Side-chain recognition between an antibody Fv and a tail fiber protein

Target, a tail fiber protein: MASILAPGNTAATSTDVVLAAGETATLGVYSAADGQLAGTMRFLVLMATPGADNVVADLTNHNRAVTVAGPGTFRVKRLASDGTAFGVFSEV

Starting Fv: VH: EVQLVQSGAEVKKPGSSVKVSCKASGYTFTNSLIHWVRQAPGQGLEWIGEIVPYTGRTNYNQKFKDRATLTVDKSTSTAYMELSSLRSEDTAVYYCAREPLGGGQAFPFDIWGQGTLVTVSS VL: DIQMTQSPSSVSASVGDRVTITCKASQGIGNELAWYQQKPGKSPKLLIYAANKLASGVPSRFSDSGSGTDFTLTISSLQPEDFATYFCQQNFSASITFGGGTKVEIK

Co-folded model of the target and the binder:
């Protein structure tokens, strides 16, 4: 498990997770302090293509992790919020 | 060509509601956020809220939270803003604007609709 | 909410002049600042994002400097088509806010 976005509540995008065909990764949210996402906290799981990022999932209190399958380049965008700081992890 | 095309001007009475549409074309609708911004005559820009078309999740300016409703219809690539309990100070041009999700960098609003004038008069 | 204070509210300048417009945030916003140009009767047009990156098709006479709370839009050599109102915007917080605008008039 590796952090790909440090905890925060400002808009930010994670480092890339590059998967080959047949590879999977679990992408999820974490915090240092509490385990609850604020209602305004929004994380979008994106799959990159040339010139665009494509939303494939979101992360919420009820769905804190998602598994994505390659081939592809994935990243997670945190939209700004006024709640507890959350980061993003990846796990192969 | 990326476009946001809005519905036409409206004249409303105080206490009524208005629903403005914003049809997207030229890009994948679910790969962006849609924001709504208004501008009263001779005034600056005021953010109303945003919607994530992929999820339908919204975030509102607290000033509008009790009166504004943002929705999308993914099948027609159209965003909607409804504002209820209209007052004369709601007279403004209402814009939709796209925030793209690409490039790893936050782009604020790169494409704007042409604007919809809403006039509230008794 | 983060308040965005623009100054001046208007400026008159001649073609070829250097014009500067300032925008001050009520708290630090890092580089999460954009500038828009709006001509009468038209929608705003994005000029600069992430405090220092030009949007596609924007002439290089437009630039921004600053970070944190204090930002400056510069038009290095004013052209006739630059007559417009300019707005700054922060997208650092969940509640987006704009500056009050600066009208640039050609003398």
């Amino acid at each position: 498990m590796a952090s790909i976005l440090a905890p925060g509540n400002t808009a930010a995008t994670s480092t890339d997770v590059v998967l080959a065909a047949g590879e999977t990764a679990t992408l999820g949210v974490y915090s240092a302090a509490d385990g609850q996402l604020a209602g305004t906290m929004r994380f979008l799981v994106l799959m990159a293509t040339p010139g665009a990022d494509n939303v494939v999932a979101d992360l919420t209190n009820h769905n804190r992790a998602v598994t994505v399958a390659g081939p592809g380049t994935f990243r997670v965008k945190r939209l700004a919020s006024d709640g507890t700081a959350f980061g993003v992890f990846s796990e192969v | 060509e990326v476009q946001l095309v809005q519905s036409g001007a409206e004249v409303k009475k105080p206490g009524s509601s208005v629903k403005v549409s914003c049809k997207a074309s030229g890009y994948t609708f679910t790969n962006s956020l849609i924001h709504w911004v208004r501008q009263a005559p001779g005034q600056g820009l005021e953010w109303i809220g945003e919607i994530v078309p992929y999820t339908g999740r919204t975030n509102y300016n607290q000033k509008f939270k009790d009166r504004a409703t943002l929705t999308v219809d993914k099948s027609t690539s159209t965003a909607y803003m409804e504002l209820s309990s209209l007052r004369s100070e709601d007279t403004a041009v209402y814009y939709c604007a796209r925030e793209p999700l690409g490039g790893g960098q936050a782009f604020p609003f790169d494409i704007w609709g042409q604007g919809t004038l809403v006039t509230v008069s008794s | 909410d983060i308040q965005m204070t623009q100054s001046p509210s208007s400026v008159s300048a001649s073609v070829g002049d250097r014009v500067t417009i300032t925008c001050k945030a009520s708290q630090g916003i890092g580089n999460e600042l954009a500038w828009y140009q709006q001509k009468p009767g038209k929608s705003p047009k994005l000029l600069i994002y992430a405090a220092n990156k030009l949007a596609s098709g924007v002439p290089s006479r437009f630039s921004d400097s600053g970070s944190g709370t204090d930002f400056t839009l510069t038009i290095s050599s004013l052209q006739p088509e630059d007559f417009a109102t300019y707005f700054c915007q922060q997208n650092f917080s969940a509640s987006i806010t704009f500056g009050g605008g600066t009208k640039v008039e050609i003398k």

The site centred on target strands bearing Leu44, Leu46 and the stretch from Asp53 to Asp58. It also included Arg42, Arg75, Lys77 and Leu79, and the segment from Thr10 to Asp16. Antibody residues are marked HC (heavy chain) or LC (light chain) and numbered sequentially along each chain; unmarked residues belong to the target. All structures were predicted, and all outcomes came from scoring their interfaces rather than from measurement. Each trial was compared with the best design so far, called the reference.

Trial 1 combined HC Tyr54→Asn/HC Asn59→Ser. The tyrosine had lain against Val55, Val56 and Ala57 and hydrogen-bonded to the Val56 backbone, while HC Asn59 had grazed Arg42. The pair was predicted to impair binding severely, and no reliable complex emerged. Loss of the ring was a plausible cause, though the swaps were not separated.

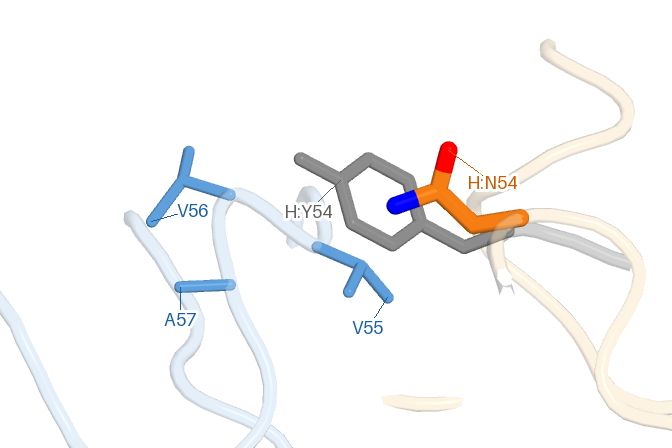
HC Tyr54→Asn laid onto the earlier pose, with the old side chain gray, the new one orange, and target Val55, Val56 and Ala57 blue. Each close-up shows one of several predicted models, with close polar atoms joined by dashes; a bond that most other predictions lack is treated as absent in the text.

In trial 2, HC Arg57→Lys/HC Glu99→Asn replaced the salt-bridge partners of Asp58 and Lys77, respectively. The variant was far inferior by the score and could not be placed with confidence. Lysine kept its charge whereas asparagine did not, which cast suspicion on the second swap without isolating it.

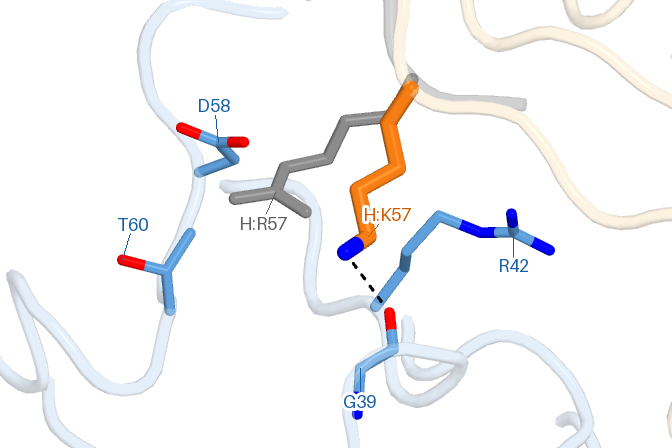
HC Arg57→Lys beside target Gly39, Arg42, Asp58 and Thr60.

Trial 3, HC Leu33→Val, shortened a side chain that had rested on Leu79. By the model, binding became much less likely. The resulting geometry was uncertain, but valine may have been too short to maintain this hydrophobic contact.

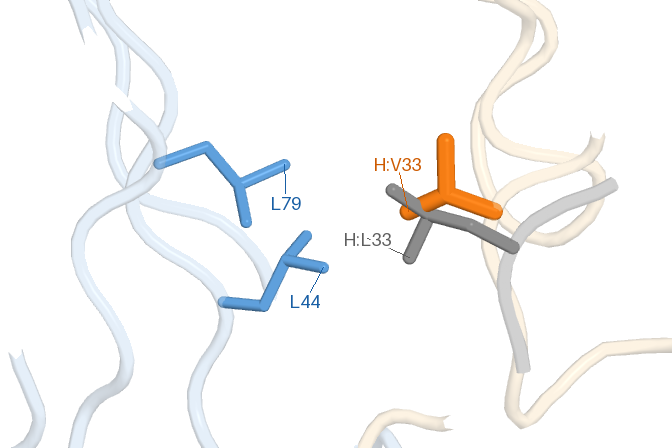
HC Leu33→Val with target Leu44 and Leu79.

Trial 4 introduced HC Val52→Asp where valine had met Leu44. This was predicted to impair binding greatly and gave no dependable structure. Burying a carboxylate beside leucine probably cost too much in lost hydration.

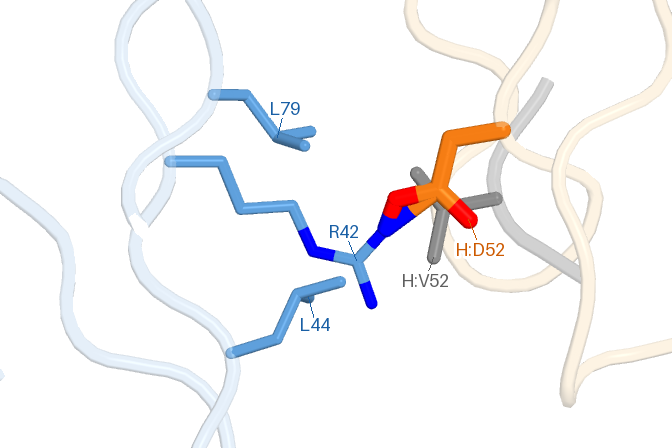
HC Val52→Asp near target Arg42, Leu44 and Leu79.

Trial 5, HC Tyr54→Ile/HC Gly104→Asn, changed the ring covering Val55 to Ala57 and a glycine that had brushed Thr13. The result was far inferior by the score, with no trustworthy docking. Isoleucine's lack of both a flat ring and a hydroxyl may have contributed.

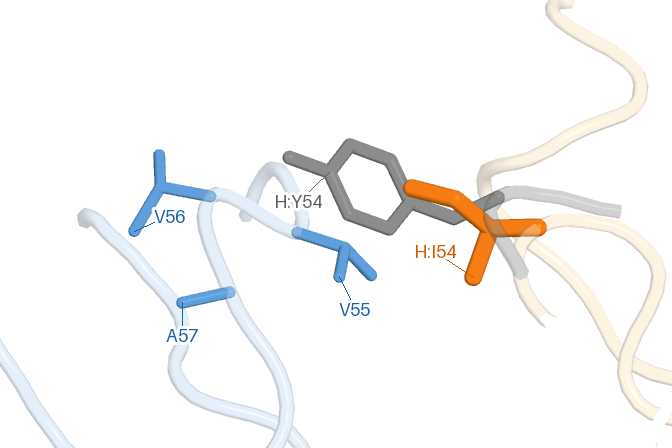
HC Tyr54→Ile against target Val55, Val56 and Ala57.

Trial 6, HC Gly104→Arg/LC Glu32→Tyr, altered the same glycine and a glutamate with no stable partner. It was predicted to improve binding, and both swaps entered the reference. The arginine formed a salt bridge with Asp16 and a hydrogen bond to the Ser14 backbone, despite lying near the like-charged Arg75. The tyrosine settled on Ala11 and bonded to its backbone, and HC Asn31 gained a bond to the Asp53 backbone. Two nearly idle positions had apparently widened the interface, though their shares were unresolved.

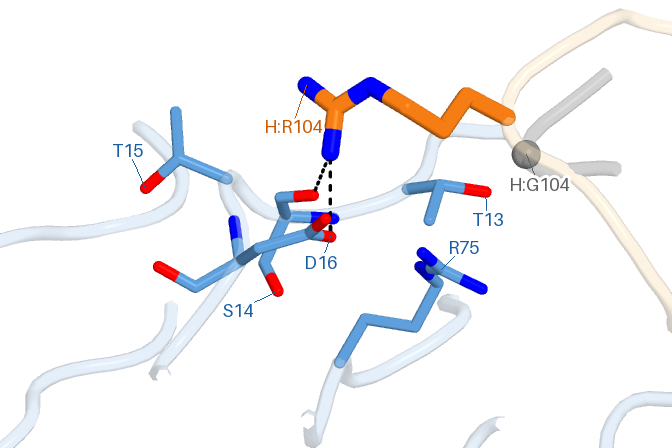
HC Gly104→Arg with target Thr13 through Asp16 and Arg75.

In trial 7, HC Thr55→Asn replaced a threonine that had leaned on Asp58. The variant was more likely to bind, by the model, and became the reference. The amide hydrogen-bonded to Asp58, while HC Tyr54 added contact with Asp58 and a bond to the Ala57 backbone. A donor with longer reach seemed to suit this carboxylate.

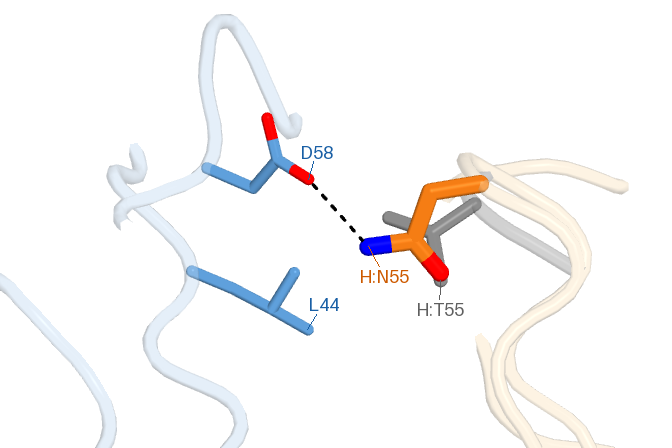
HC Thr55→Asn beside target Leu44 and Asp58.

Trial 8 made HC Tyr54→Ile alone. The tyrosine had by now touched Val55, Ala57 and Asp58 and bonded to the backbones of Val56 and Ala57. The swap was inferior by the score. Isoleucine retained only Val55; elsewhere, HC Asn31 lost its packing with Asn54 and HC Leu101 its backbone bond to Lys77, although HC Glu99 regained its salt bridge. Hydrophobicity alone appeared insufficient along this strand.

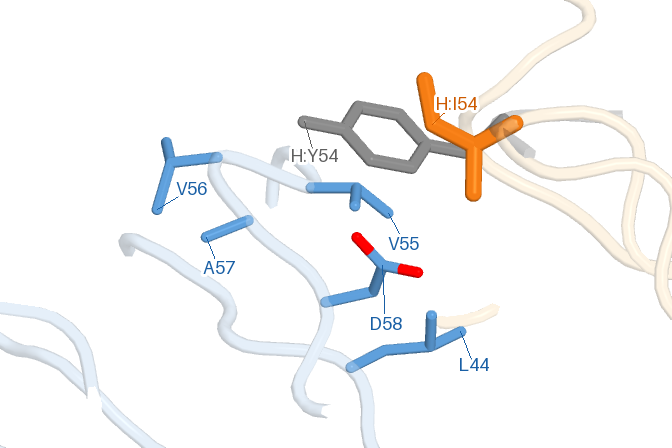
HC Tyr54→Ile with target Leu44 and Val55 through Asp58.

Trial 9, HC Arg104→Lys, exchanged the residue that had engaged Asp16 and the Ser14 backbone. Predicted binding was essentially unchanged, and arginine stayed. Lysine gave up the Ser14 bond but kept the salt bridge and lay against Asp16 and Arg75, suggesting that a long cationic side chain was enough.

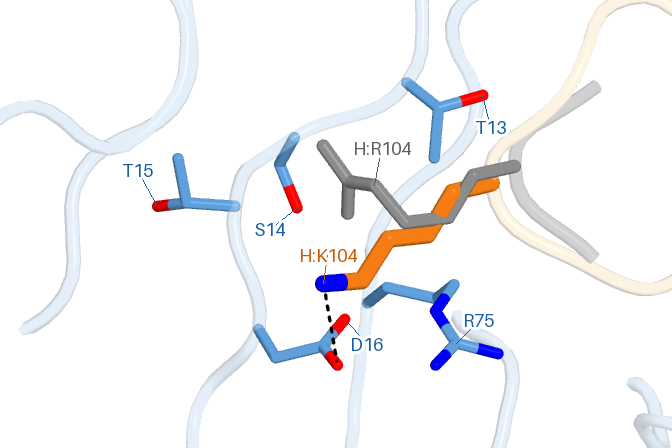
HC Arg104→Lys near target Ser14, Asp16 and Arg75.

Trial 10 paired HC Val52→Pro/HC Gln105→Asp. The valine had contacted Leu44, and the glutamine had lacked a lasting partner. Superior by the score, this variant became the reference. Proline only skimmed Arg42, Leu44 and Leu79, aspartate scarcely reached Lys77, and HC Arg57 lost a bond to the Gly39 backbone and its packing against Arg42. These contacts did not explain the gain.

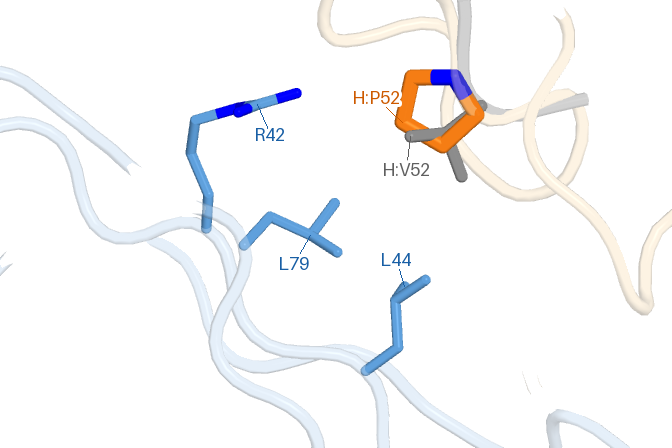
HC Val52→Pro among target Arg42, Leu44 and Leu79.

In trial 11, HC Asn55→Tyr/HC Gly103→Lys replaced the donor to Asp58 and a glycine whose backbone had bonded to Asp53. By the model, the variant was far less likely to bind. Both bonds vanished: tyrosine lay on Leu44 and Asp58, and lysine merely grazed Gly51. The bonds from HC Tyr54 to Val56 and HC Leu101 to Lys77 also went, as though the added bulk had displaced neighbouring residues.

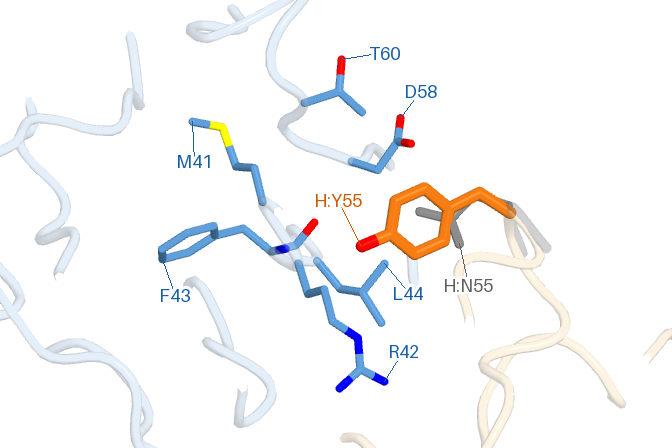
HC Asn55→Tyr with target Met41 through Leu44, Asp58 and Thr60.

Trial 12, HC Asn55→Asp/LC Phe92→Tyr, changed that same donor and a phenylalanine that had covered Thr10 and shared a backbone hydrogen bond with Ala11. It was predicted to impair binding sharply, leaving no credible arrangement. Repulsion from Asp58 was a reasonable inference, but the added hydroxyl could not be cleared of blame.

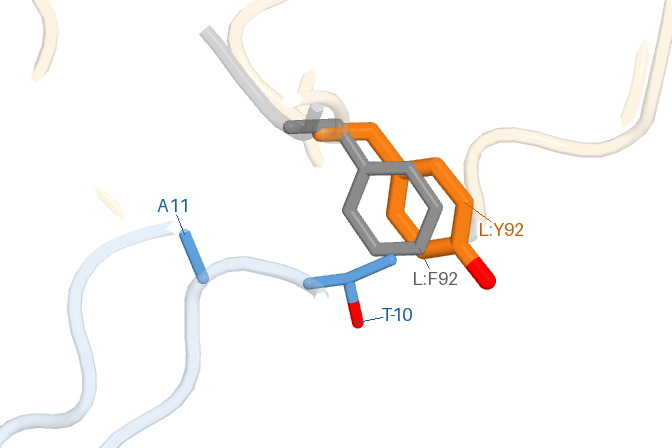
LC Phe92→Tyr beside target Thr10 and Ala11.

Trial 13 made HC Thr58→Ile/HC Asp105→Thr at positions in marginal contact with Arg42 and Lys77, respectively. The pair proved inferior by the score. Neither new residue held a contact, and HC Leu101 traded its backbone bond to Lys77 for packing. Removing a negative charge near Lys77 may have mattered, although the evidence was thin.

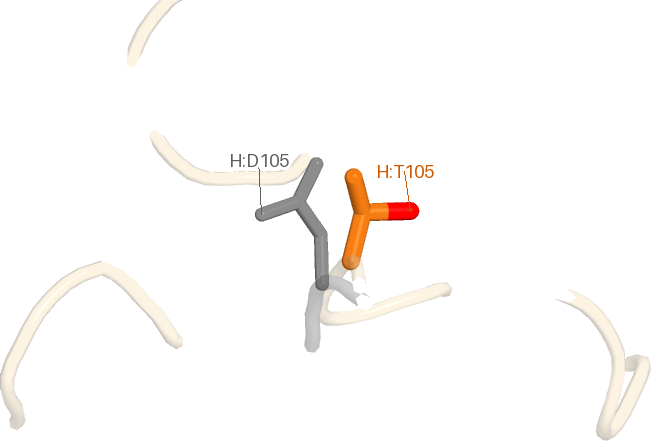
HC Asp105→Thr, with no target residue near enough to be drawn.

Trial 14, HC Arg104→Asn/LC Tyr32→Glu, replaced the partners of Asp16 and Ala11 together. Binding was much less likely by the model, which found no convincing complex. The Fv had probably lost much of its hold on that segment.

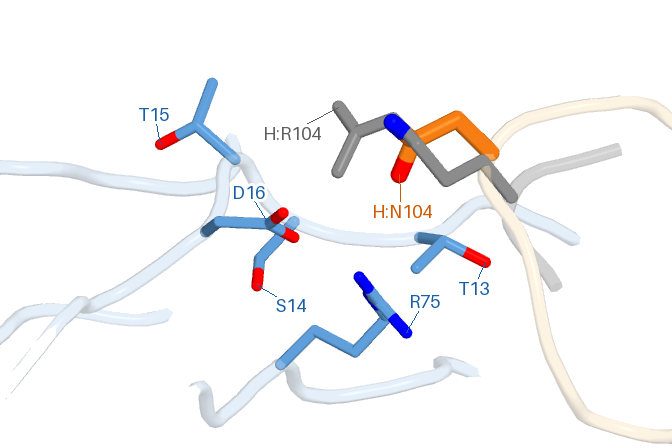
HC Arg104→Asn with target Thr13 through Asp16 and Arg75.

Trial 15 combined HC Asn31→Val/HC Arg57→Asn. The asparagine had bonded to Asn54 and the backbones of Asp53 and Val55; the arginine had touched Thr60 and bonded through its own backbone to Arg42. The variant was about level by the score and was not kept. Valine preserved only packing against Asn54. The new asparagine kept the Arg42 bond, packed against that residue and bonded to the Met41 backbone, while HC Phe107 reached Lys77. Gains and losses may have cancelled.

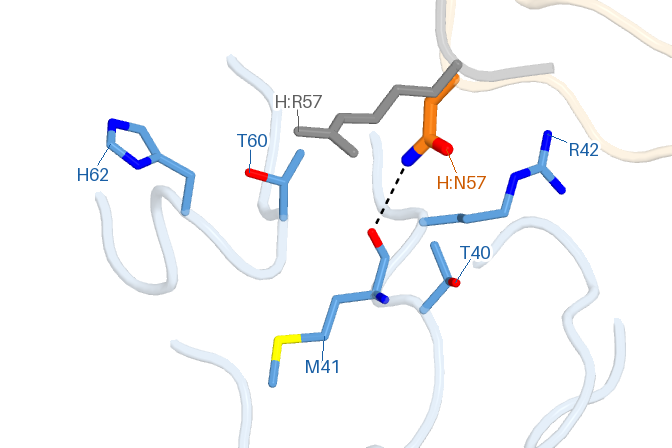
HC Arg57→Asn near target Thr40, Met41, Arg42, Thr60 and His62.

Trial 16 made LC Tyr32→Glu alone, removing the ring from Ala11. It was predicted to impair binding. Glutamate found no steady partner, and the backbone bonds from LC Phe92 to Ala11 and HC Leu101 to Lys77 disappeared. This supported a role for the tyrosine itself, while the steeper fall in trial 14 suggested that HC Arg104 also contributed.

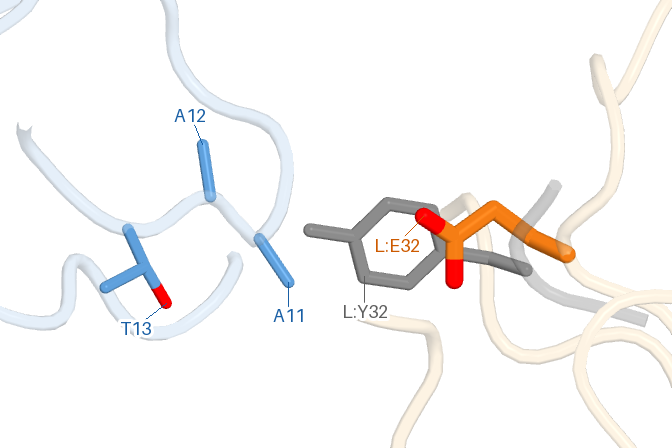
LC Tyr32→Glu beside target Ala11, Ala12 and Thr13.

The best design came from trial 10 and carried HC Val52→Pro/HC Thr55→Asn/HC Gly104→Arg/HC Gln105→Asp/LC Glu32→Tyr. It was far superior to the start by the score, and its interface was predicted with moderate confidence.

Final Fv: VH: EVQLVQSGAEVKKPGSSVKVSCKASGYTFTNSLIHWVRQAPGQGLEWIGEIPPYNGRTNYNQKFKDRATLTVDKSTSTAYMELSSLRSEDTAVYYCAREPLGGRDAFPFDIWGQGTLVTVSS VL: DIQMTQSPSSVSASVGDRVTITCKASQGIGNYLAWYQQKPGKSPKLLIYAANKLASGVPSRFSDSGSGTDFTLTISSLQPEDFATYFCQQNFSASITFGGGTKVEIK

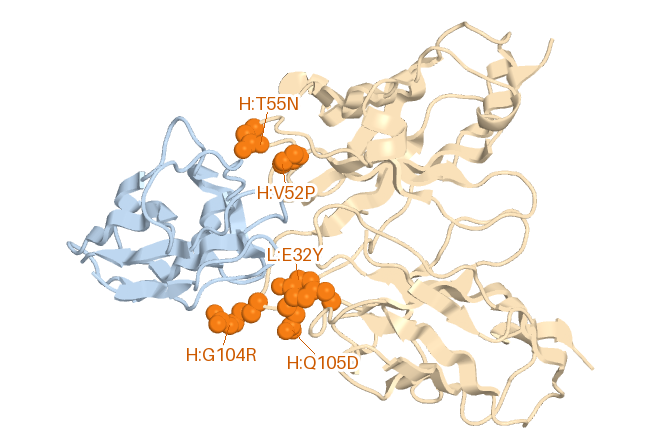
The whole final complex, with the target pale blue, the binder pale orange and the side chains that differ from the start as orange spheres.

The predictions favored a binder that engaged both the Asp53 to Asp58 strand and the Thr10 to Asp16 segment. The strand was best served by tyrosine at HC 54 and a small neutral donor, asparagine, at HC 55. The segment preferred arginine or lysine at HC 104, facing Asp16, and tyrosine over glutamate at LC 32, facing Ala11. Leucine at HC 33 covered Leu79. HC Glu50 against Arg42 and HC Leu101 against Leu44 were also part of the interface but were never varied, and HC Pro52 and HC Asp105 were favored as a pair.

Single swaps argued against valine at HC 33, an acid at HC 52 and an aliphatic replacement for the ring at HC 54. Paired swaps warned, less specifically, against an acid at HC 55, added bulk at HC 55 and HC 103, and loss of the negative charge at HC 99.